The target was a bacterial mobilisation domain-containing protein from Alphaproteobacteria.

Target sequence: MPEIRTSRLSVRARPDELDRWQVVARRAGHHTTAGWIRALLRDAEFAGQEGDQLLAELRGLRGDLARIGNNLNQLAHAANRGEAVACAATLDDVDALKDRTDRLLRRIRPASRQTIH

Starting minibinder: MIEEILSALKELKEDLSRLEKKLEAVRKAFSSSDDKAEKASGKDAIPSLEEIIETLKELIKAFEKLA

Computed backbone of the complex, before any changes:
């Protein structure tokens, strides 16, 4: 759900700059120059090695969840059949998930997030 | 890059929902079985998984605010 923007940033531009930015914004698929500028700022926040690392961590979380999910299926099946199942691998996967989640939270909390340089 | 991150977040939310359903199935299965046989199993992991699922929901919200 979109949030209301209550703050404003003003940037002075030459008329020829504004005209060029409008053309570039339209060619990039944005209805307004402001929309294009916001997209550029978002890309800059996640640019480079920091962004690549964040994406890799998110994909790693999906891998962790898939492994745990498969083990949960096996545990549910065994428990329903009254069979004993020991699954130390599931506990290891939970620990790994905790570590990855905690690392990500520390990186994206406002106090630890580096903005554009 | 931001589009790739947002797509990964959407997929992660879906994975998390599926995991929650599987965890509920495990919880029901253990409520009808012998607790002694389950001490070394994933039963001890259930409360930890519930905490992590809530933390992951917070993580997703934090990412969505940044994007």
């Amino acid at each position: 759900m979109p949030e209301i923007r209550t703050s404003r940033l003003s940037v002075r531009a030459r008329p020829d700059e504004l005209d060029r930015w409008q053309v570039v914004a339209r060619r990039a698929g944005h209805h307004t120059t402001a929309g294009w500028i916001r997209a550029l700022l978002r890309d800059a926040e996640f640019a480079g090695q920091e962004g690549d690392q964040l994406l890799a961590e998110l994909r790693g979380l999906r891998g962790d969840l898939a492994r745990i999910g498969n083990n949960l299926n096996q545990l549910a099946h065994a428990a329903n059949r009254g069979e004993a199942v020991a699954c130390a691998a599931t506990l290891d996967d939970v620990d790994a998930l905790k570590d990855r989640t905690d690392r990500l939270l520390r990186r994206i909390r406002p106090a630890s997030r580096q903005t554009i340089h | 890059m931001i589009e790739e991150i947002l797509s990964a977040l959407k997929e992660l939310k879906e994975d998390l929902s599926r995991l929650e359903k599987k965890l509920e199935a495990v919880r029901k299965a253990f409520s009808s079985s012998d607790d002694k046989a389950e001490k070394a199993s994933g039963k001890d992991a259930i409360p930890s998984l519930e905490e992590i699922i809530e933390t992951l929901k917070e993580l997703i919200k934090a990412f969505e605010k940044l994007a």

Nothing was measured in a laboratory: every structure and outcome described here was computed.

## Round 1: Asp15Thr + Ala40Leu + Leu66Ile

The predicted interaction between the target and the Asp15Thr + Ala40Leu + Leu66Ile variant was essentially unaffected. In the binder's first helix, Asp15 had formed a salt bridge with target Arg62. Threonine hydrogen-bonded to that arginine and packed against target Leu65 and Ala66, perhaps compensating for the missing charge. In the second helix, Leu40 found no stable partner, and position 66 shifted from target Ile108 to Phe46. The starting design remained the baseline.

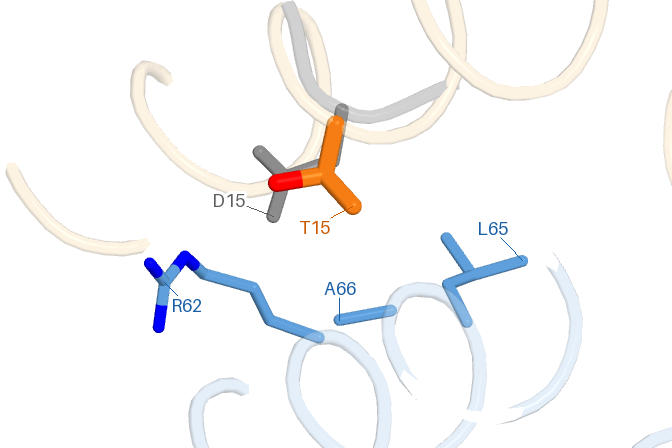
Asp15Thr beside target Arg62, Leu65 and Ala66, with the old side chain gray, the new one orange and target residues blue. Here and below, any dashes link polar atoms that lie close in one sampled model; only those that persist from model to model count as bonds in the text.

## Round 2: Phe63Trp

With Phe63Trp, computed affinity was neither raised nor lowered. Late in the second helix, Phe63 had rested on a hydrophobic patch formed by target Leu54, Leu58 and Ile108. The larger tryptophan ring kept Leu54 and Ile108 but lost Leu58, which binder Leu12 picked up. Extra bulk offered no evident advantage, and the baseline stood.

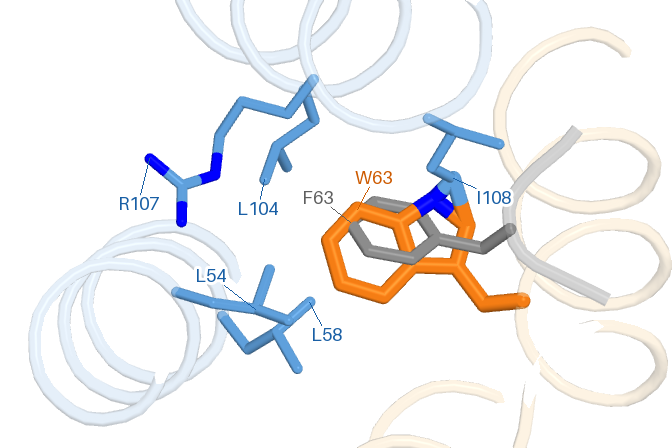
Phe63Trp among target Leu54, Leu58, Leu104, Arg107 and Ile108.

## Round 3: Phe63Leu

Phe63Leu was worth a look, because it improved predicted binding. Leucine packed against target Leu54 and Ile108, while binder Leu12 reached target Leu58 and binder Met1 reached target Leu55. Tryptophan had made much the same contacts without benefit, so contacts alone hardly explained the gain. A smaller, nonaromatic side chain may have let the helices settle together more comfortably. This variant became the baseline.

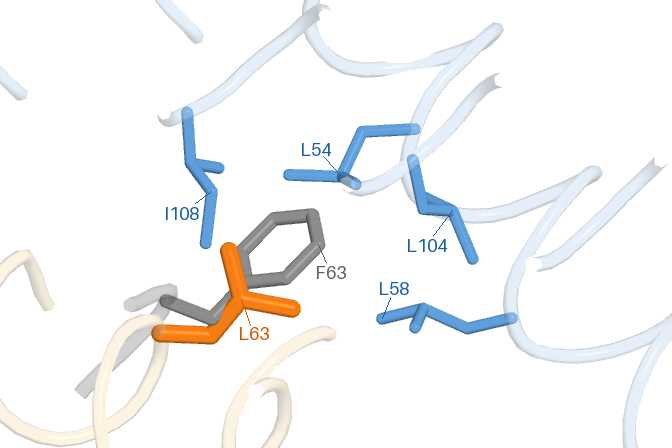
Phe63Leu among target Leu54, Leu58, Leu104 and Ile108.

## Round 4: Ile2Met + Leu59Ile + Ala67Val

Under Ile2Met + Leu59Ile + Ala67Val, modelled binding was preserved. In the second helix, Ile59 retained leucine's contacts with target Leu104, Leu105 and Ile108 and added Thr101. At the binder's ends, Met2 lay against target Arg42 and Asp43, and Val67 against target Phe46. Binder Leu12, however, lost its hold on target Leu58, Leu61 and Arg62, possibly cancelling these additions. None of the mutations was kept.

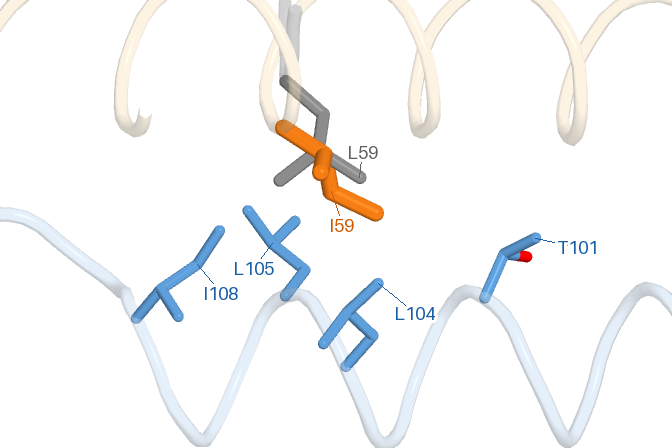
Leu59Ile beside target Thr101, Leu104, Leu105 and Ile108.

## Round 5: Glu11Asn + Leu12Ile + Leu19Pro

The predicted interaction between the target and the Glu11Asn + Leu12Ile + Leu19Pro variant suffered severely. All three positions lay in the first helix. Asn11 gave up the salt bridge to target Arg62, while Ile12 kept leucine's partners. Leu19 had packed against target Ile68 and Leu72, but proline only grazed the surface. Proline lacks the amide hydrogen needed for helical hydrogen bonding, making it the likeliest cause, although it was not tested alone. The baseline was retained.

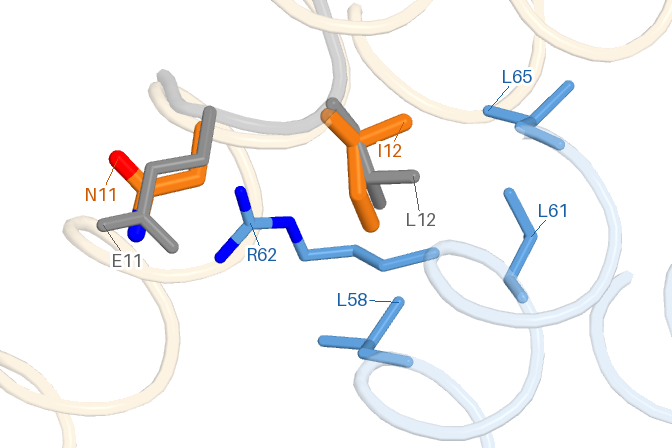
Leu12Ile and Glu11Asn near target Leu58, Leu61, Arg62 and Leu65.

## Round 6: Leu56Val

Leu56Val left computed affinity about level with the baseline. From the second helix, Leu56 had reached target Leu61, Leu97 and Thr101. The shorter valine reached only Thr101, which binder Ile52 now also touched. A long side chain here was apparently dispensable, but shortening it brought no benefit and the leucine stayed.

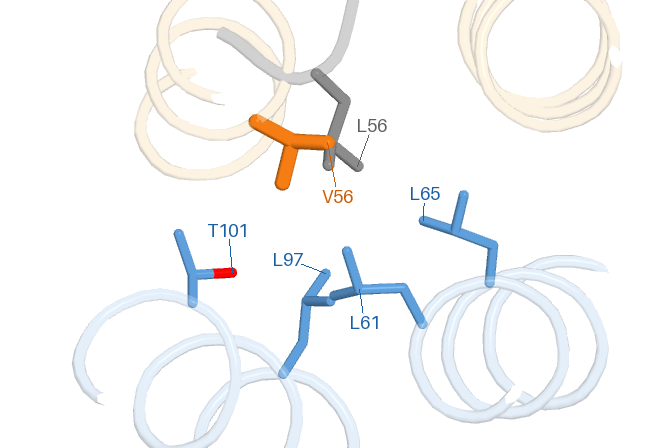
Leu56Val near target Leu61, Leu65, Leu97 and Thr101.

## Round 7: Ala40Leu

Ala40Leu merited a look on its own, because it did not move predicted binding. Ala40, in the second helix, had only brushed target Val85 and Cys87, and leucine made no lasting contact, as in round 1. A larger hydrophobic group has little to offer without a surface to bury against. The baseline was unchanged.

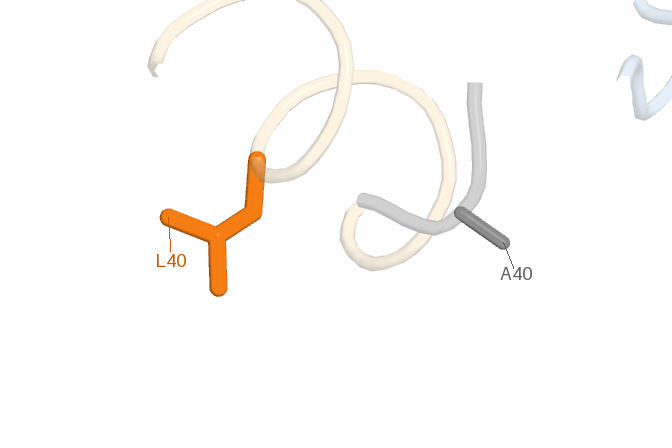
Ala40Leu, with the old binder laid onto the new pose and no target residue close enough to draw.

## Round 8: Ala8Gln + Leu23Lys + Ala62Glu

Under Ala8Gln + Leu23Lys + Ala62Glu, modelled binding was improved. In the first helix, Gln8 kept alanine's contact with target Leu58, extended to Arg59 and hydrogen-bonded to Arg62. Lys23 abandoned leucine's packing against target Leu72. In the second helix, Ala62 had scarcely reached target Ile108, whereas glutamate lay along Leu105, Ile108 and Arg109 and formed a salt bridge with that arginine.

Longer polar side chains plausibly suited positions 8 and 62, since their carbon stems could cover hydrophobic surface while their tips engaged arginines. No mutation could be credited individually, and all three entered the baseline.

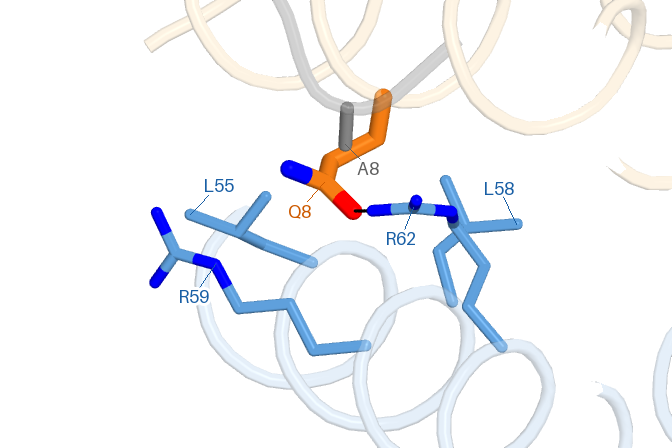
Ala8Gln beside target Leu55, Leu58, Arg59 and Arg62.

## Round 9: Gln8Lys + Glu38Phe + Leu49Trp

The predicted interaction between the target and the Gln8Lys + Glu38Phe + Leu49Trp variant was far weaker. Lys8 lost the hydrogen bond to target Arg62 and placed a positive charge beside it. In the second helix, Phe38 moved onto target Ala79, which binder Phe30 vacated, and Trp49 added target Leu75 to leucine's contacts with Leu72 and Val94. Binder Met1 also lost target Asp52. Charge repulsion or crowding by the new rings could have been responsible, and all three mutations were discarded.

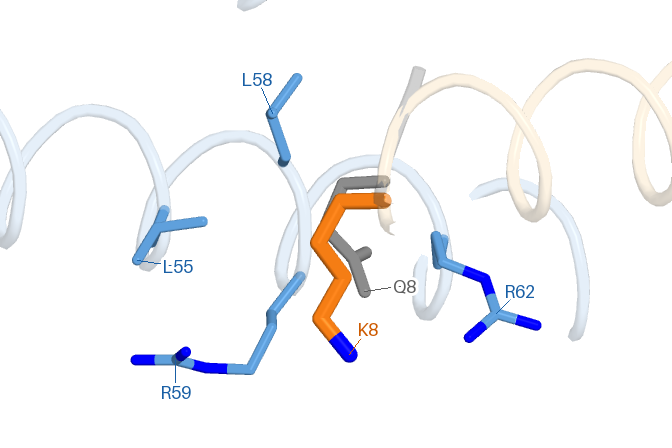
Gln8Lys beside target Leu55, Leu58, Arg59 and Arg62.

## Round 10: Glu11Gly

With Glu11Gly, computed affinity neither rose nor fell appreciably. Glu11 had packed against target Arg62 and formed a salt bridge with it, whereas glycine offered only a backbone hydrogen bond. Binder Gln8 and Asp15 still engaged that arginine, which may have made the glutamate redundant. The result also argued against blaming the lost salt bridge for round 5. The baseline kept Glu11.

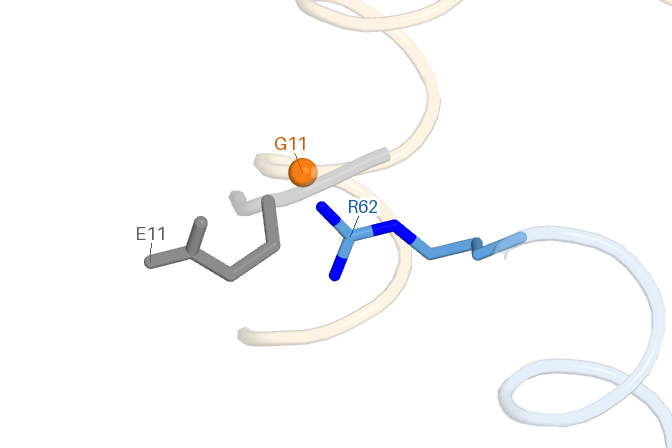
Glu11Gly beside target Arg62.

## Round 11: Ser41Gln

Ser41Gln was worth examining, because it left predicted binding where it was. Ser41, in the second helix, had made only glancing contact with target Cys87. Glutamine reached farther and hydrogen-bonded to the backbone of target Val85 and Cys87. Such peripheral bonds may do little more than replace bonds to water. The mutation was not adopted.

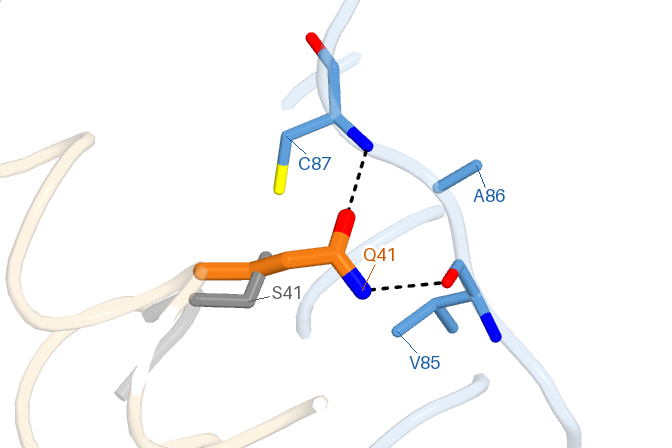
Ser41Gln near target Val85, Ala86 and Cys87.

## Round 12: Glu38Gln

Modelled binding under Glu38Gln was maintained. Glu38 had skimmed the target loop containing Glu83, Ala84 and Val85. The neutral amide hydrogen-bonded to the backbone of Glu83 and packed against Ala84. Again, closer contact with this loop brought no evident reward, and the baseline stood.

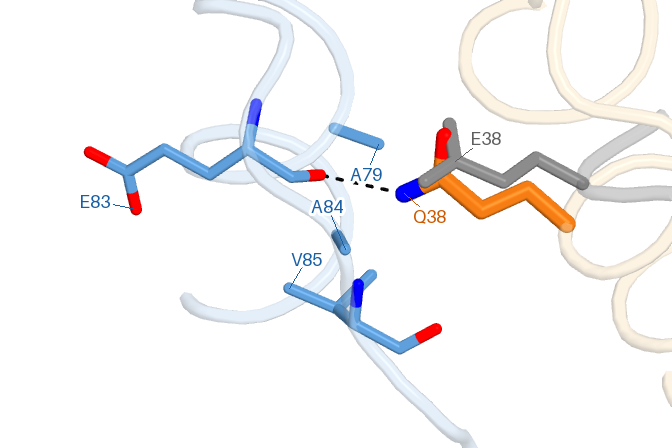
Glu38Gln near target Ala79, Glu83, Ala84 and Val85.

## Round 13: Met1Trp

The predicted interaction between the target and the Met1Trp variant deteriorated sharply. At the binder's amino terminus, Met1 had lain against target Gly51, Asp52 and Leu55. Tryptophan lost Asp52 but added Phe46, Leu54 and a hydrogen bond to the Gly51 backbone. Nearby, binder Gln8 stopped packing on target Arg59, while binder Glu4 gained a salt bridge to it. These contacts did not account for so large a drop, though the rigid ring may have fitted less well than flexible methionine. Met1 stayed in the baseline.

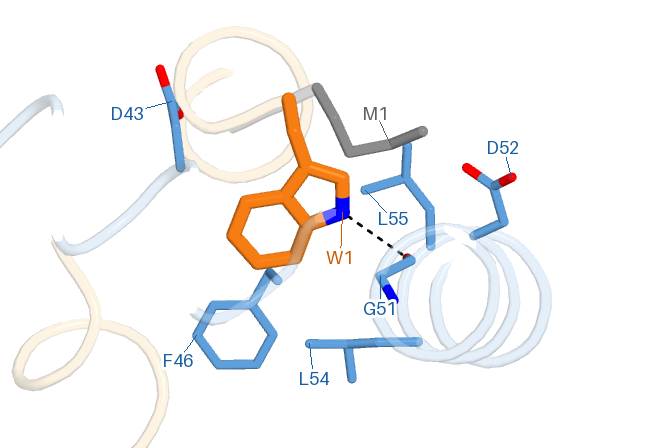
Met1Trp among target Asp43, Phe46, Gly51, Asp52, Leu54 and Leu55.

## Round 14: Ser41Ala

Relative to the baseline, Ser41Ala made no real difference to computed affinity. Alanine, like serine, only grazed target Cys87. Together with round 11, this suggested that hydrogen bonding from position 41 mattered little. The serine was kept.

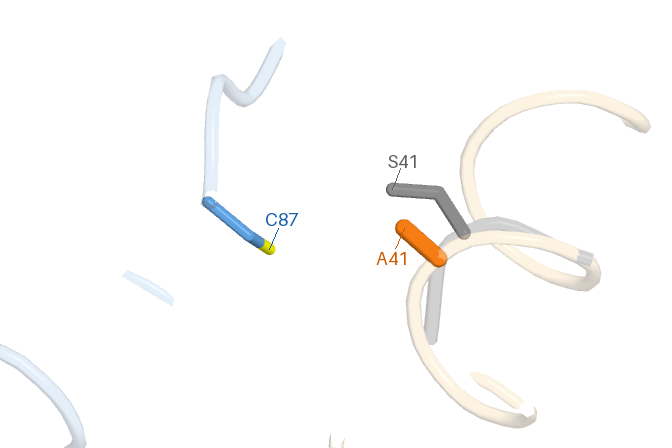
Ser41Ala near target Cys87.

## Round 15: Met1Leu + Phe30Trp + Glu64Ala

Met1Leu + Phe30Trp + Glu64Ala deserved a look, because it greatly impaired predicted binding. Leu1 kept target Gly51 and Leu55 but, like tryptophan, lost Asp52. In the first helix, Phe30 had packed against target Ala79 and Val85, and Trp30 exchanged both for Leu75. Ala64 removed only a marginal contact with target Met1. Round 13 made binder position 1 a suspect, but the repositioned ring at 30 was equally plausible. The baseline was retained.

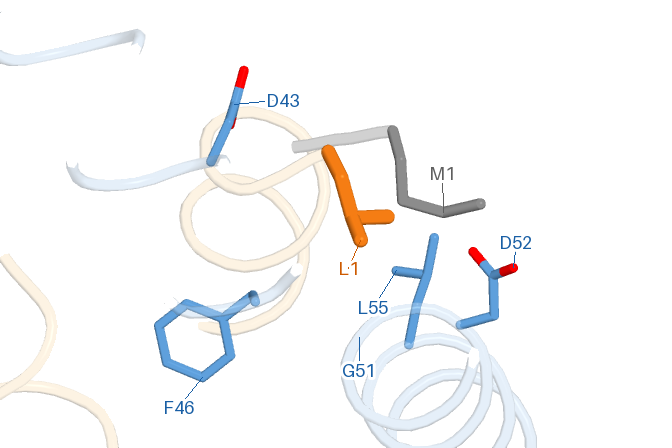
Met1Leu near target Asp43, Phe46, Gly51, Asp52 and Leu55.

## Round 16: Glu4Arg + Ala29Leu + Ile52Leu

Under Glu4Arg + Ala29Leu + Ile52Leu, modelled binding held steady. In the first helix, Arg4 still touched target Leu55 but brought a like charge near Arg59, and Leu29 added target Asn80 to alanine's contact with Ala76. In the second, Leu52 matched isoleucine's packing against target Val94, Leu97 and Lys98. The core contacts thus survived, and a nearby positive charge was not always costly. Nothing was carried forward.

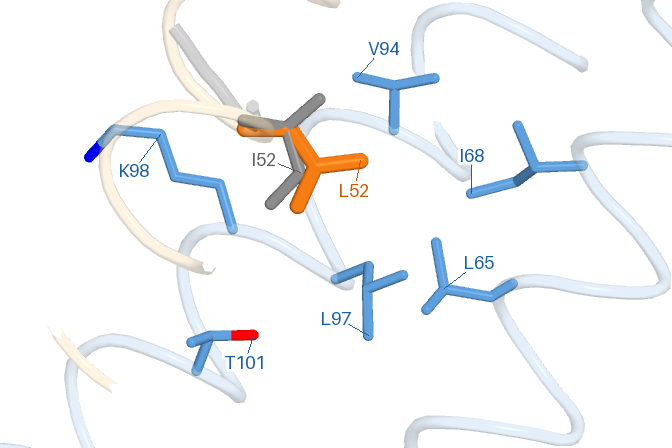
Ile52Leu among target Leu65, Ile68, Val94, Leu97, Lys98 and Thr101.

## Round 17: Ile2Tyr + Glu11Leu + Leu12Tyr

The predicted interaction between the target and the Ile2Tyr + Glu11Leu + Leu12Tyr variant was largely unchanged. Position 2 moved from target Phe46 to Arg42, and Leu11 touched target Arg62 without a salt bridge. Tyr12 kept Arg62 and added packing and a backbone hydrogen bond at target Leu58. Binder Ile5 meanwhile lost target Leu54 and Leu55, so gains and losses may have balanced. The baseline stayed.

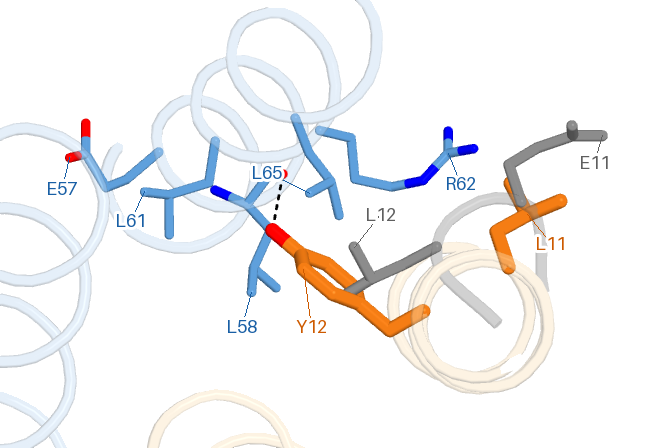
Leu12Tyr and Glu11Leu near target Glu57, Leu58, Leu61, Arg62 and Leu65.

## Round 18: Glu38Asp

With Glu38Asp, computed affinity remained about the same. The shorter acid lost even glutamate's faint contact with target Glu83, Ala84 and Val85. Neither approaching this loop in round 12 nor withdrawing from it seemed to matter, and the mutation was dropped.

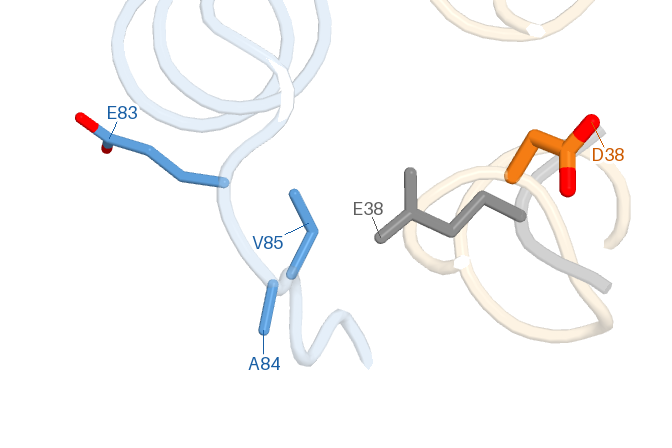
Glu38Asp near target Glu83, Ala84 and Val85.

## The final design and what the target favored

The best design was the round 8 baseline, carrying Ala8Gln + Leu23Lys + Ala62Glu + Phe63Leu. Its interface was confidently modelled, and its predicted binding was far better than that of the starting design.

Final sequence: MIEEILSQLKELKEDLSRLEKKKEAVRKAFSSSDDKAEKASGKDAIPSLEEIIETLKELIKELEKLA

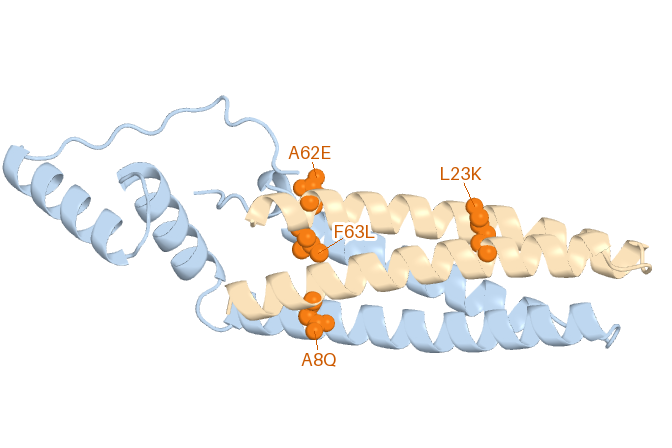
The whole final complex, with the target pale blue, the binder pale orange and side chains that differ from the start as orange spheres.

The predictions favored hydrophobic side chains along the target's helices. Binder Ile5, Val26, Leu49, Ile52, Leu56, Leu59 and Leu63 covered a stripe including target Phe46, Leu58, Leu65, Leu72, Leu97 and Ile108, while Phe30 met Ala79 and Val85. Fit appeared to matter more than size: leucine outperformed both aromatic residues at position 63, and methionine was preferred to tryptophan at position 1.

Around this stripe, the predictions favored polar or acidic partners for the target's arginines, with binder Gln8 and Asp15 at Arg62 and binder Glu58 and Glu62 at Arg109. Position 11 could spare its charge, and positions 38, 40 and 41 offered little to gain.

The clearest mutation to avoid was Met1Trp. Proline within the first helix, lysine at position 8, leucine at position 1 and larger rings at 30, 38 or 49 also warranted caution, although each appeared only in a combination with much weaker predicted binding.